Mutating a minibinder against an NlpC/P60 domain-containing protein

The starting design is a helical minibinder of 67 residues, modelled with its first two helices lying against an NlpC/P60 domain-containing protein. All structures and changes in binding described here are computed, and none has been measured.

Target sequence: MSWNKNKASSYARWHAGSSSSDNCAMFVRHAIEAGGLNIGRTGEAKDYGSLLESAGFRSISSGETPQEGDVVVIQPYPGGRPEGHMAIFDGTNWFSDFQQRDMWGGPGYRSHKPPYIIYRKD

Starting binder sequence: QRFTEEQREDAREFLGKVARRLRAGRINVAKALEMLRRFGLRGVTEEDVRQLARDPGYAERLIERLQ

The two are predicted to dock like this:
Amino acid sequence: MSWNKNKASSYARWHAGSSSSDNCAMFVRHAIEAGGLNIGRTGEAKDYGSLLESAGFRSISSGETPQEGDVVVIQPYPGGRPEGHMAIFDGTNWFSDFQQRDMWGGPGYRSHKPPYIIYRKD
Amino acid sequence: QRFTEEQREDAREFLGKVARRLRAGRINVAKALEMLRRFGLRGVTEEDVRQLARDPGYAERLIERLQ
């Protein structure tokens, strides 16, 4: 089964809502599945890095330019939701359960900039 | 077209979160309807959304109707 970045990112774009529904990990997982990979699931977005690595994603260096199909996993910040955050890139925009302004998704993540890793599978 | 058990679990989790946001007044019926449609639940109505907020068992009945 081959990984299809375009199908994954297109799925994310088509299913994203106008605002958060607190379902970022589920929506990103569904997008990855539309791209041809079953990565399994865990309870919280912050813990998805190992599932992505097991599916053949590798972390990219901080500062590398995101590419279509890249997935970010962002750790929680003090005062925010404990689940952390996930999003997938379509080459132009980041998508979780909604179309995001930037990689951070919301003002809390944007201001706190907690630890994150971007994952890529070629 | 039957949902897999994983798809049913995902739908229950999603609908539960929407219902909680509705009951808390954090979203209105129109926003919730948009969320259901974006998730991929076709054929849902404003009445379905109202029932979802009022009736704890409605999510399961909605999932059964849509498969």
């Amino acid at each position: 089964m081959s990984w299809n970045k375009n199908k994954a990112s297109s799925y994310a774009r088509w299913h994203a809502g106008s605002s958060s529904s607190d379902n970022c990990a589920m929506f990103v997982r569904h997008a990855i599945e539309a791209g041809g990979l079953n990565i399994g699931r865990t309870g919280e977005a912050k813990d998805y890095g190992s599932l992505l690595e097991s599916a053949g994603f590798r972390s990219i260096s901080s500062g590398e330019t995101p590419q279509e199909g890249d997935v970010v996993v962002i750790q929680p910040y003090p005062g925010g939701r404990p689940e952390g955050h996930m999003a997938i890139f379509d080459g132009t925009n980041w998508f979780s359960d909604f179309q995001q302004r930037d990689m951070w998704g919301g003002p809390g993540y944007r201001s706190h900039k907690p630890p994150y890793i971007i994952y890529r599978k070629d | 077209q039957r949902f897999t058990e994983e798809q049913r679990e995902d739908a229950r989790e999603f609908l539960g979160k929407v219902a909680r946001r509705l009951r808390a007044g954090r979203i209105n019926v129109a926003k919730a309807l948009e969320m259901l449609r974006r998730f991929g639940l076709r054929g849902v109505t404003e009445e379905d959304v109202r029932q979802l907020a009022r009736d704890p068992g409605y999510a399961e009945r909605l999932i059964e109707r849509l498969q």

The binder's F14 and F39 rest on the target's helical residues M26 and F27. On the binder's first helix, E6, E9 and D10 face the target's R29 and R41, while K17 and R21 reach its loop residue D22. The second helix runs along the target from W14 to S21. Each mutant is made from the best design so far, the incumbent, and compared with it.

1. K31T shortens a lysine on the binder's second helix that hydrogen-bonds to the target's S18. Can it be regarded as beneficial for predicted engagement of the target? Yes, it is predicted to be beneficial, and the mutant becomes the incumbent. The threonine only grazes the target's S19, so new contacts do not explain the gain. A short side chain may be easier to accommodate beside this loop than a long, flexible one.

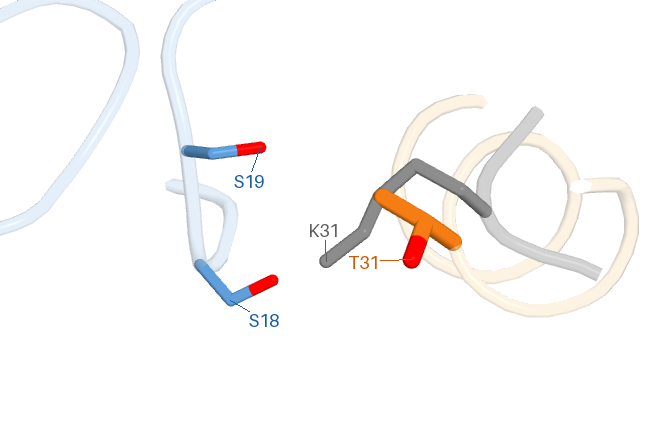
K31T near the target's S18 and S19, with the old side chain gray, the new one orange and target residues blue. These views use one predicted model apiece and draw its polar contacts as dashes; some don't hold up in repeat predictions, and the text doesn't count them.

2. R21Q removes a charge from the binder's first helix, where the arginine forms a salt bridge with the target's D22, leans on S21 and hydrogen-bonds to the S20 backbone. Should it be considered a gain-of-binding variant in the model? No, predicted binding is about the same, and the incumbent stays. Glutamine still leans on the target's S21 and hydrogen-bonds to its backbone and to D22, which may make up for the lost salt bridge.

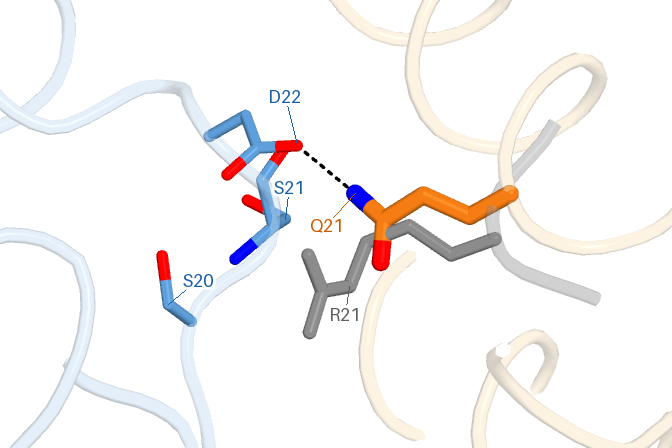
R21Q beside the target's S20, S21 and D22.

3. T31S takes a methyl group from the binder threonine that grazes the target's S19. Should I expect it to boost binding? No, expect little change, so threonine stays. Serine makes no lasting contact, and the binder's E34 loses a hydrogen bond to the target's S18 backbone. Neither the methyl nor that bond appears to matter much.

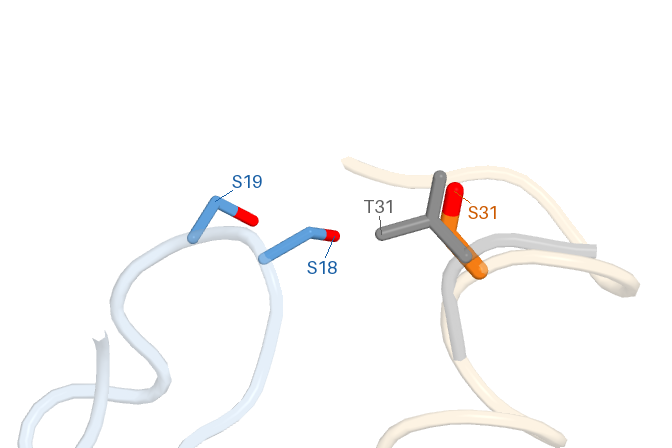
T31S near the target's S18 and S19.

4. F39W enlarges a ring on the binder's second helix that sits against the target's M26, F27 and H30. Is it predicted to be favourable or unfavourable for binding? Strongly unfavourable, and it is dropped. Tryptophan touches the same three residues, but the binder's neighbouring R38 stops resting on the target's H15 and A16 and instead hydrogen-bonds to the A16 backbone. The larger ring probably disturbs a close fit shared with that arginine.

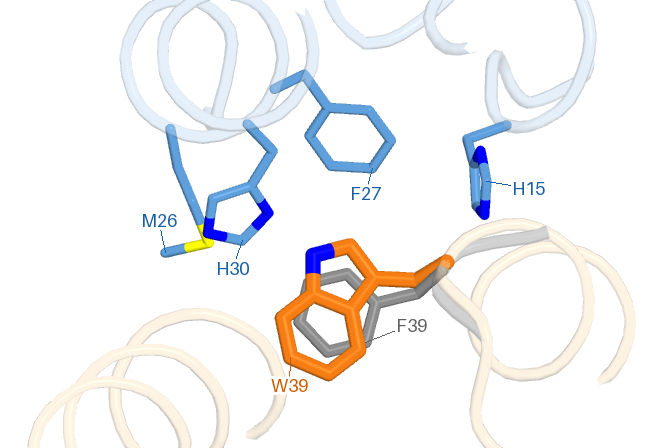
F39W with the target's H15, M26, F27 and H30.

5. R38E reverses the charge of a binder arginine that lies along the target's H15, A16 and G17 and hydrogen-bonds to the W14 backbone. Can it be regarded as beneficial in the model? No, it is predicted to be very detrimental, and arginine stays. The mutant cannot be placed reliably on the target. Glutamate is shorter and cannot donate a hydrogen bond to a backbone carbonyl, so it probably loses both of arginine's roles.

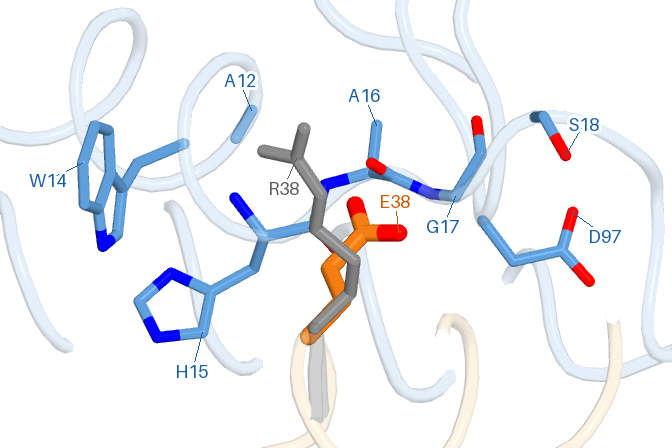
R38E laid onto the incumbent's pose, with target residues including W14, H15, A16, G17 and D97.

6. R21Y puts an aromatic ring in place of the binder arginine that pairs with the target's D22 and touches S20 and S21. Should it be considered a predicted gain-of-binding variant? No, it loses binding in the model and is set aside. Tyrosine lies against the target's S21 and D22 with no salt bridge or hydrogen bond, and the binder's E34 again loses its bond to the S18 backbone. Since uncharged glutamine is tolerated, the likelier problem is a stiff ring that makes no polar contact.

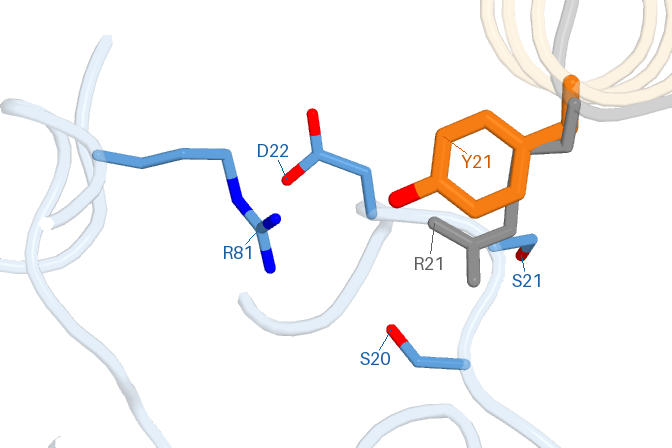
R21Y with the target's S20, S21, D22 and R81.

7. I27R places a charge in a binder loop, where isoleucine has no regular contact with the target. Should I expect a boost in binding? No, a decline is predicted, and isoleucine stays. Arginine hydrogen-bonds to the target's S19 and the S20 backbone, while the binder's E34 loses its bond to the S18 backbone. The new bonds bring no net benefit, perhaps because isoleucine helps hold the binder's own helices in place.

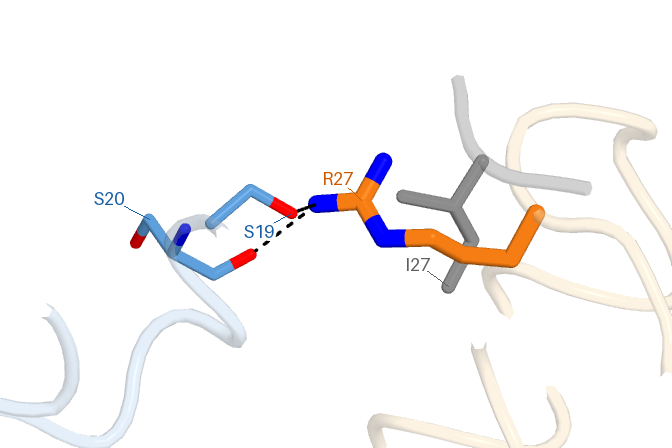
I27R beside the target's S19 and S20.

8. D10E lengthens an aspartate on the binder's first helix that forms salt bridges with the target's R29 and R41, hydrogen-bonds to H30 and presses against M26 and H30. Is the prediction favourable or unfavourable? Strongly unfavourable, so aspartate stays. The model finds no dependable way to seat this mutant. The charge is unchanged, which suggests that one extra methylene puts the carboxylate out of register with its partners.

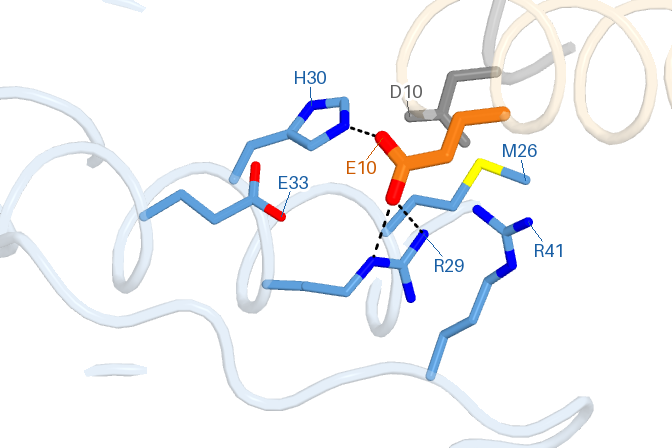
D10E among the target's M26, R29, H30, E33 and R41.

9. E13A trims a glutamate on the binder's first helix that rests on the target's M26. Can it be regarded as beneficial for modelled engagement? No, it is predicted to be highly detrimental and is discarded. Alanine only brushes the target's N23 and M26, and the binder's E34 loses its bond to the S18 backbone. Glutamate's carbon chain probably helps cover M26, and its charge may suit the nearby target R41.

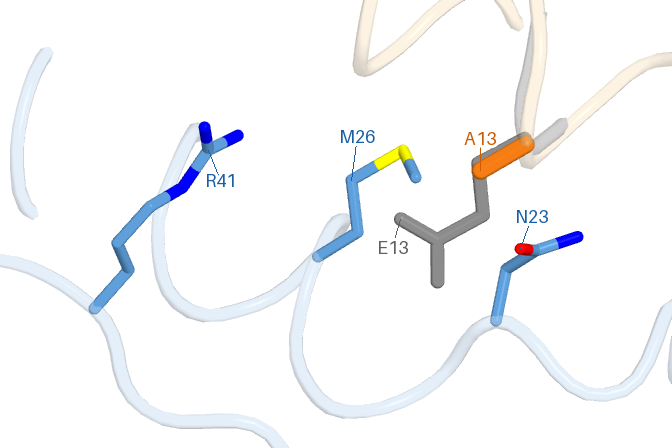
E13A near the target's N23, M26 and R41.

10. R21K swaps one positive side chain for another where the binder's arginine meets the target's S20, S21 and D22. Should it be considered a gain-of-binding variant in the model? Yes, it is predicted to gain binding and becomes the incumbent, alongside K31T. Lysine keeps the salt bridge and lies against both S21 and D22 of the target, though the bond to the S20 backbone goes. Its slimmer tip may fit this loop better than arginine or tyrosine while supplying the charge that glutamine lacks.

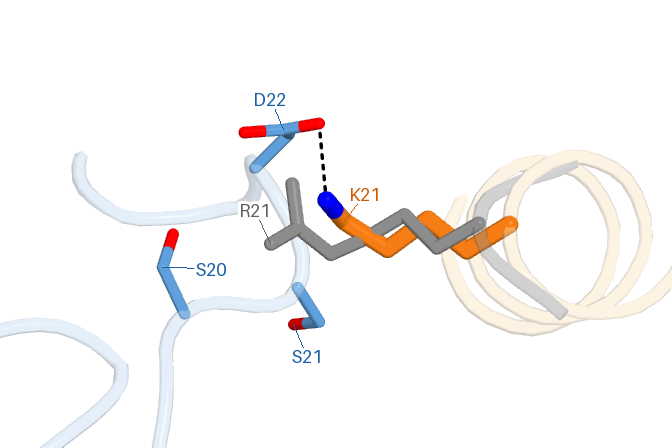
R21K beside the target's S20, S21 and D22.

11. E6Q neutralizes a binder glutamate that pairs with the target's R29 at the start but has no consistent contact in the incumbent. Should I expect it to boost binding? No, expect essentially no change, and glutamate stays. Glutamine just skims the target's R29 and R41. A salt bridge that comes and goes between models probably contributes little.

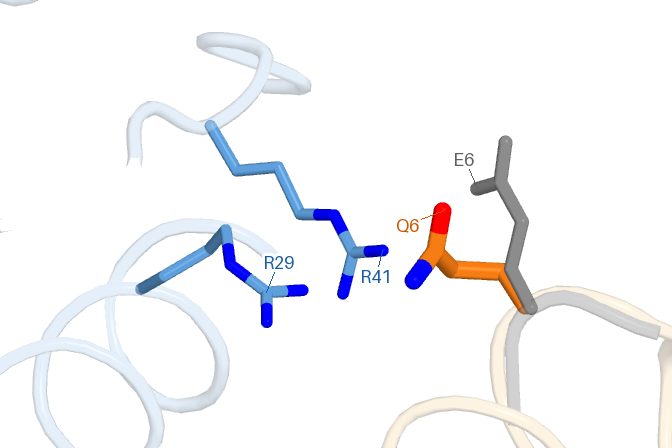
E6Q near the target's R29 and R41.

12. M35S shortens a methionine on the binder's second helix that leans on the target's S21. Is it predicted to be favourable or unfavourable for binding? Unfavourable, and methionine stays. Serine falls out of contact, and the binder's F14 comes away from the target's M26. The binder's K17 and K21 gain hydrogen bonds to the target's N23 and S21 backbone, respectively, but these apparently cannot replace the methionine's nonpolar bulk.

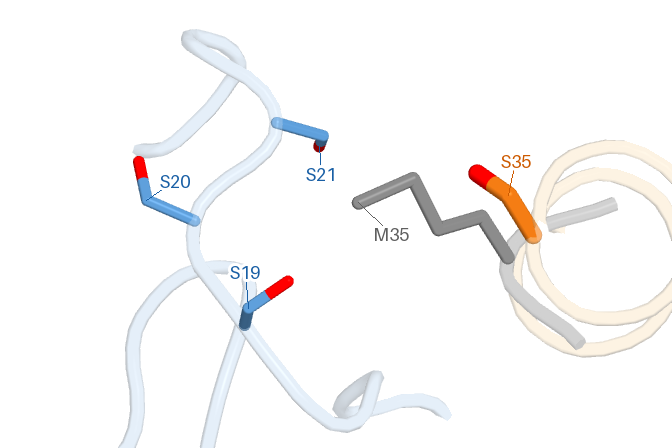
M35S near the target's S19, S20 and S21.

13. Q51R adds a charge to the binder's third helix, where glutamine has no sustained contact with the target. Can it be regarded as beneficial in the model? No, it is predicted to be inconsequential and is not kept. Arginine finds no target partner either, as expected this far from the interface.

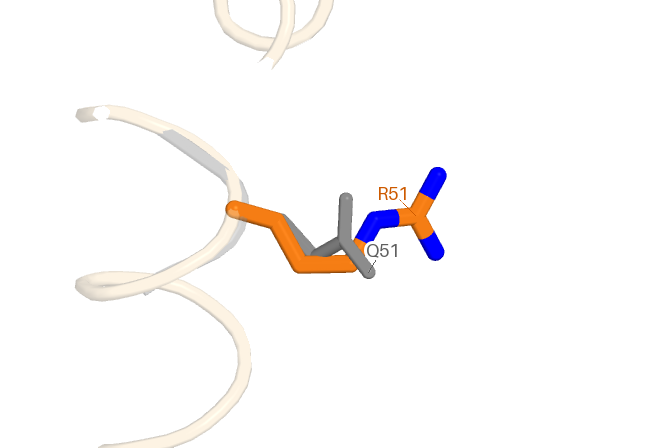
Q51R, with no target residue close enough to draw.

14. G57A adds a methyl group to the binder's fourth helix, at a glycine clear of the target. Should it be considered a predicted gain-of-binding variant? No, it looks neutral, and the incumbent stands. Alanine also stays clear of the target. It generally suits helices better than glycine, but any such benefit does not show here.

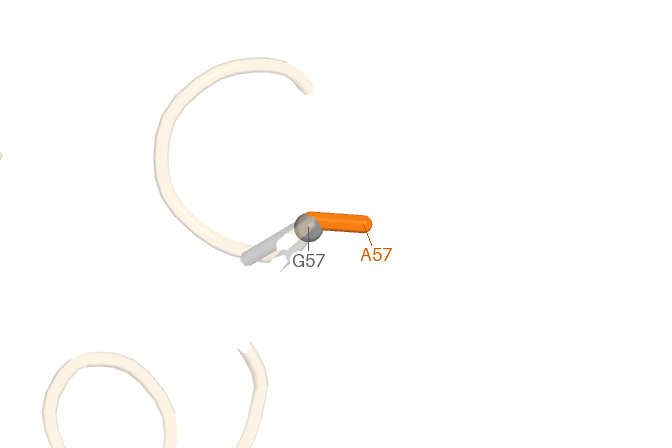
G57A, with no target residue within drawing range.

15. F14Y adds a hydroxyl to the ring on the binder's first helix that rests on the target's M26 and F27. Should I expect it to boost binding? No, a steep decline is predicted, and phenylalanine stays. Tyrosine keeps both contacts and also touches the target's S21 and N23, while the binder's M35 reaches S19. Despite the wider contact, the hydroxyl makes no hydrogen bond to the target, so it may be buried without a partner or crowd the site.

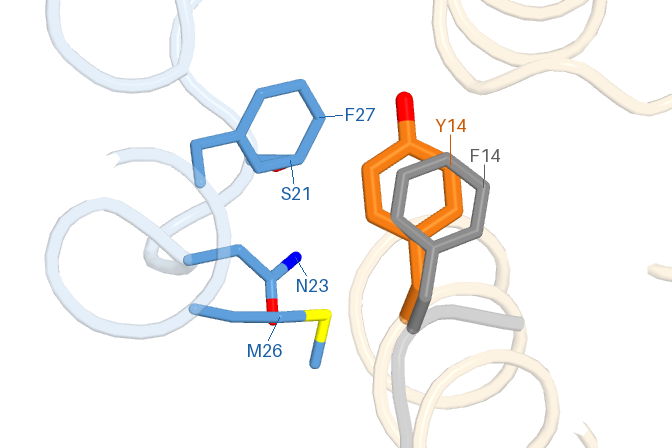
F14Y among the target's S21, N23, M26 and F27.

16. V18L enlarges a valine on the binder's first helix that only brushes the target's S21. Is the prediction favourable or unfavourable? Favourable, and the mutant becomes the incumbent. Leucine has no lasting target contact, while the binder's K17 gains a hydrogen bond to the target's N23 and its F14 leaves M26. Both shifts also occur with M35S, so they do not explain the gain. Leucine may instead stabilize the helix or fill out the binder's core.

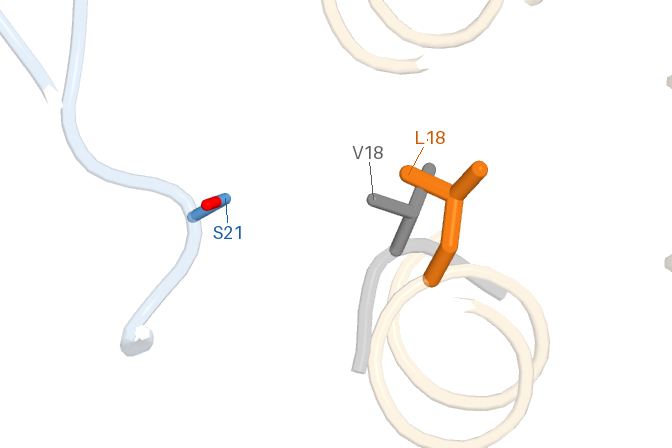
V18L near the target's S21.

17. E9N replaces a glutamate on the binder's first helix that forms a salt bridge with the target's R41. Can it be regarded as beneficial for predicted engagement? No, it looks inconsequential, and glutamate stays. Asparagine loses the contact at little apparent cost, perhaps because the binder's D10 also pairs with that arginine.

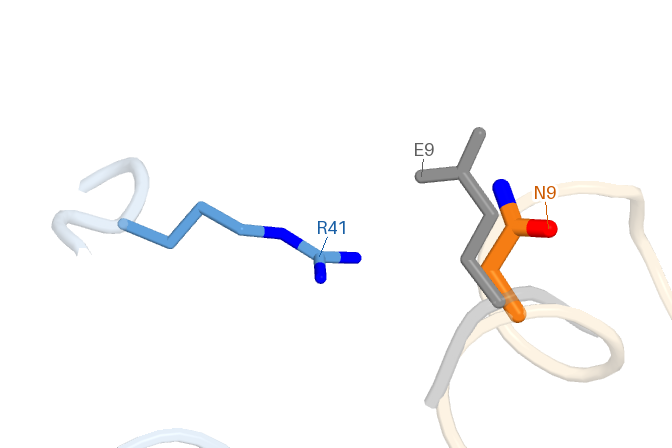
E9N near the target's R41.

18. F14K puts a charged chain in place of the binder ring that now rests on the target's F27. Should it be considered a gain-of-binding variant in the model? No, it is predicted to lose binding heavily and is dropped. No trustworthy placement on the target emerges. As with tyrosine, a polar group seems poorly suited to this nonpolar patch.

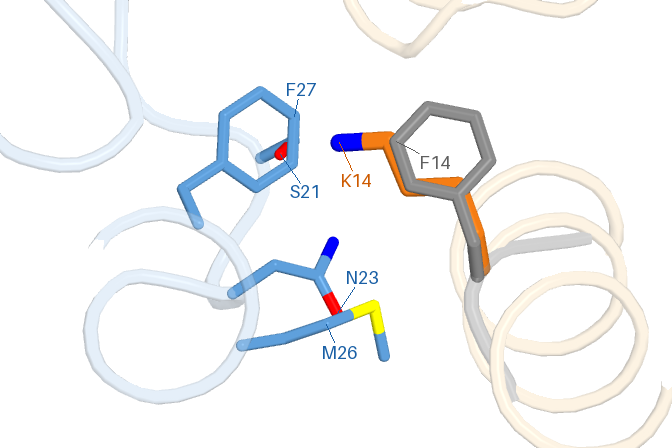
F14K laid onto the incumbent's pose, with the target's S21, N23, M26 and F27.

The best design overall carries K31T, R21K and V18L. It is predicted to bind far better than the starting design, and its interface is modelled with confidence.

Final binder sequence: QRFTEEQREDAREFLGKLARKLRAGRINVATALEMLRRFGLRGVTEEDVRQLARDPGYAERLIERLQ

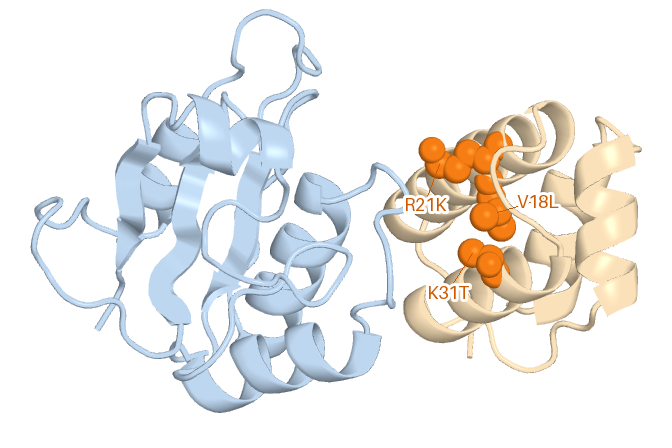
The whole final complex, with the target pale blue, the binder pale orange and the side chains that differ from the start as orange spheres.

The predictions favour a close-fitting nonpolar centre, with phenylalanine at binder positions 14 and 39 over the target's M26, F27 and H30. Around it, they favour a short acid at binder position 10 for the target's R29, H30 and R41, glutamate at 13 across M26 and towards R41, arginine at 38 along W14 to G17, and methionine at 35 against S21.

Beside the target's serine-rich loop, the models prefer lysine at binder position 21 to pair with D22, a small residue at 31, and leucine over valine at 18. The binder's K17 also contacts that loop but is untested. The charges at binder positions 6 and 9 each look dispensable, and the changes tried at 51 and 57 make little difference.

The predictions argue against polar groups at binder position 14, a larger ring at 39, a longer acid at 10, a negative charge at 38, trimming 13 or 35, tyrosine at 21 and arginine at 27. On this target, they favour side chains that fit over side chains that merely add contacts.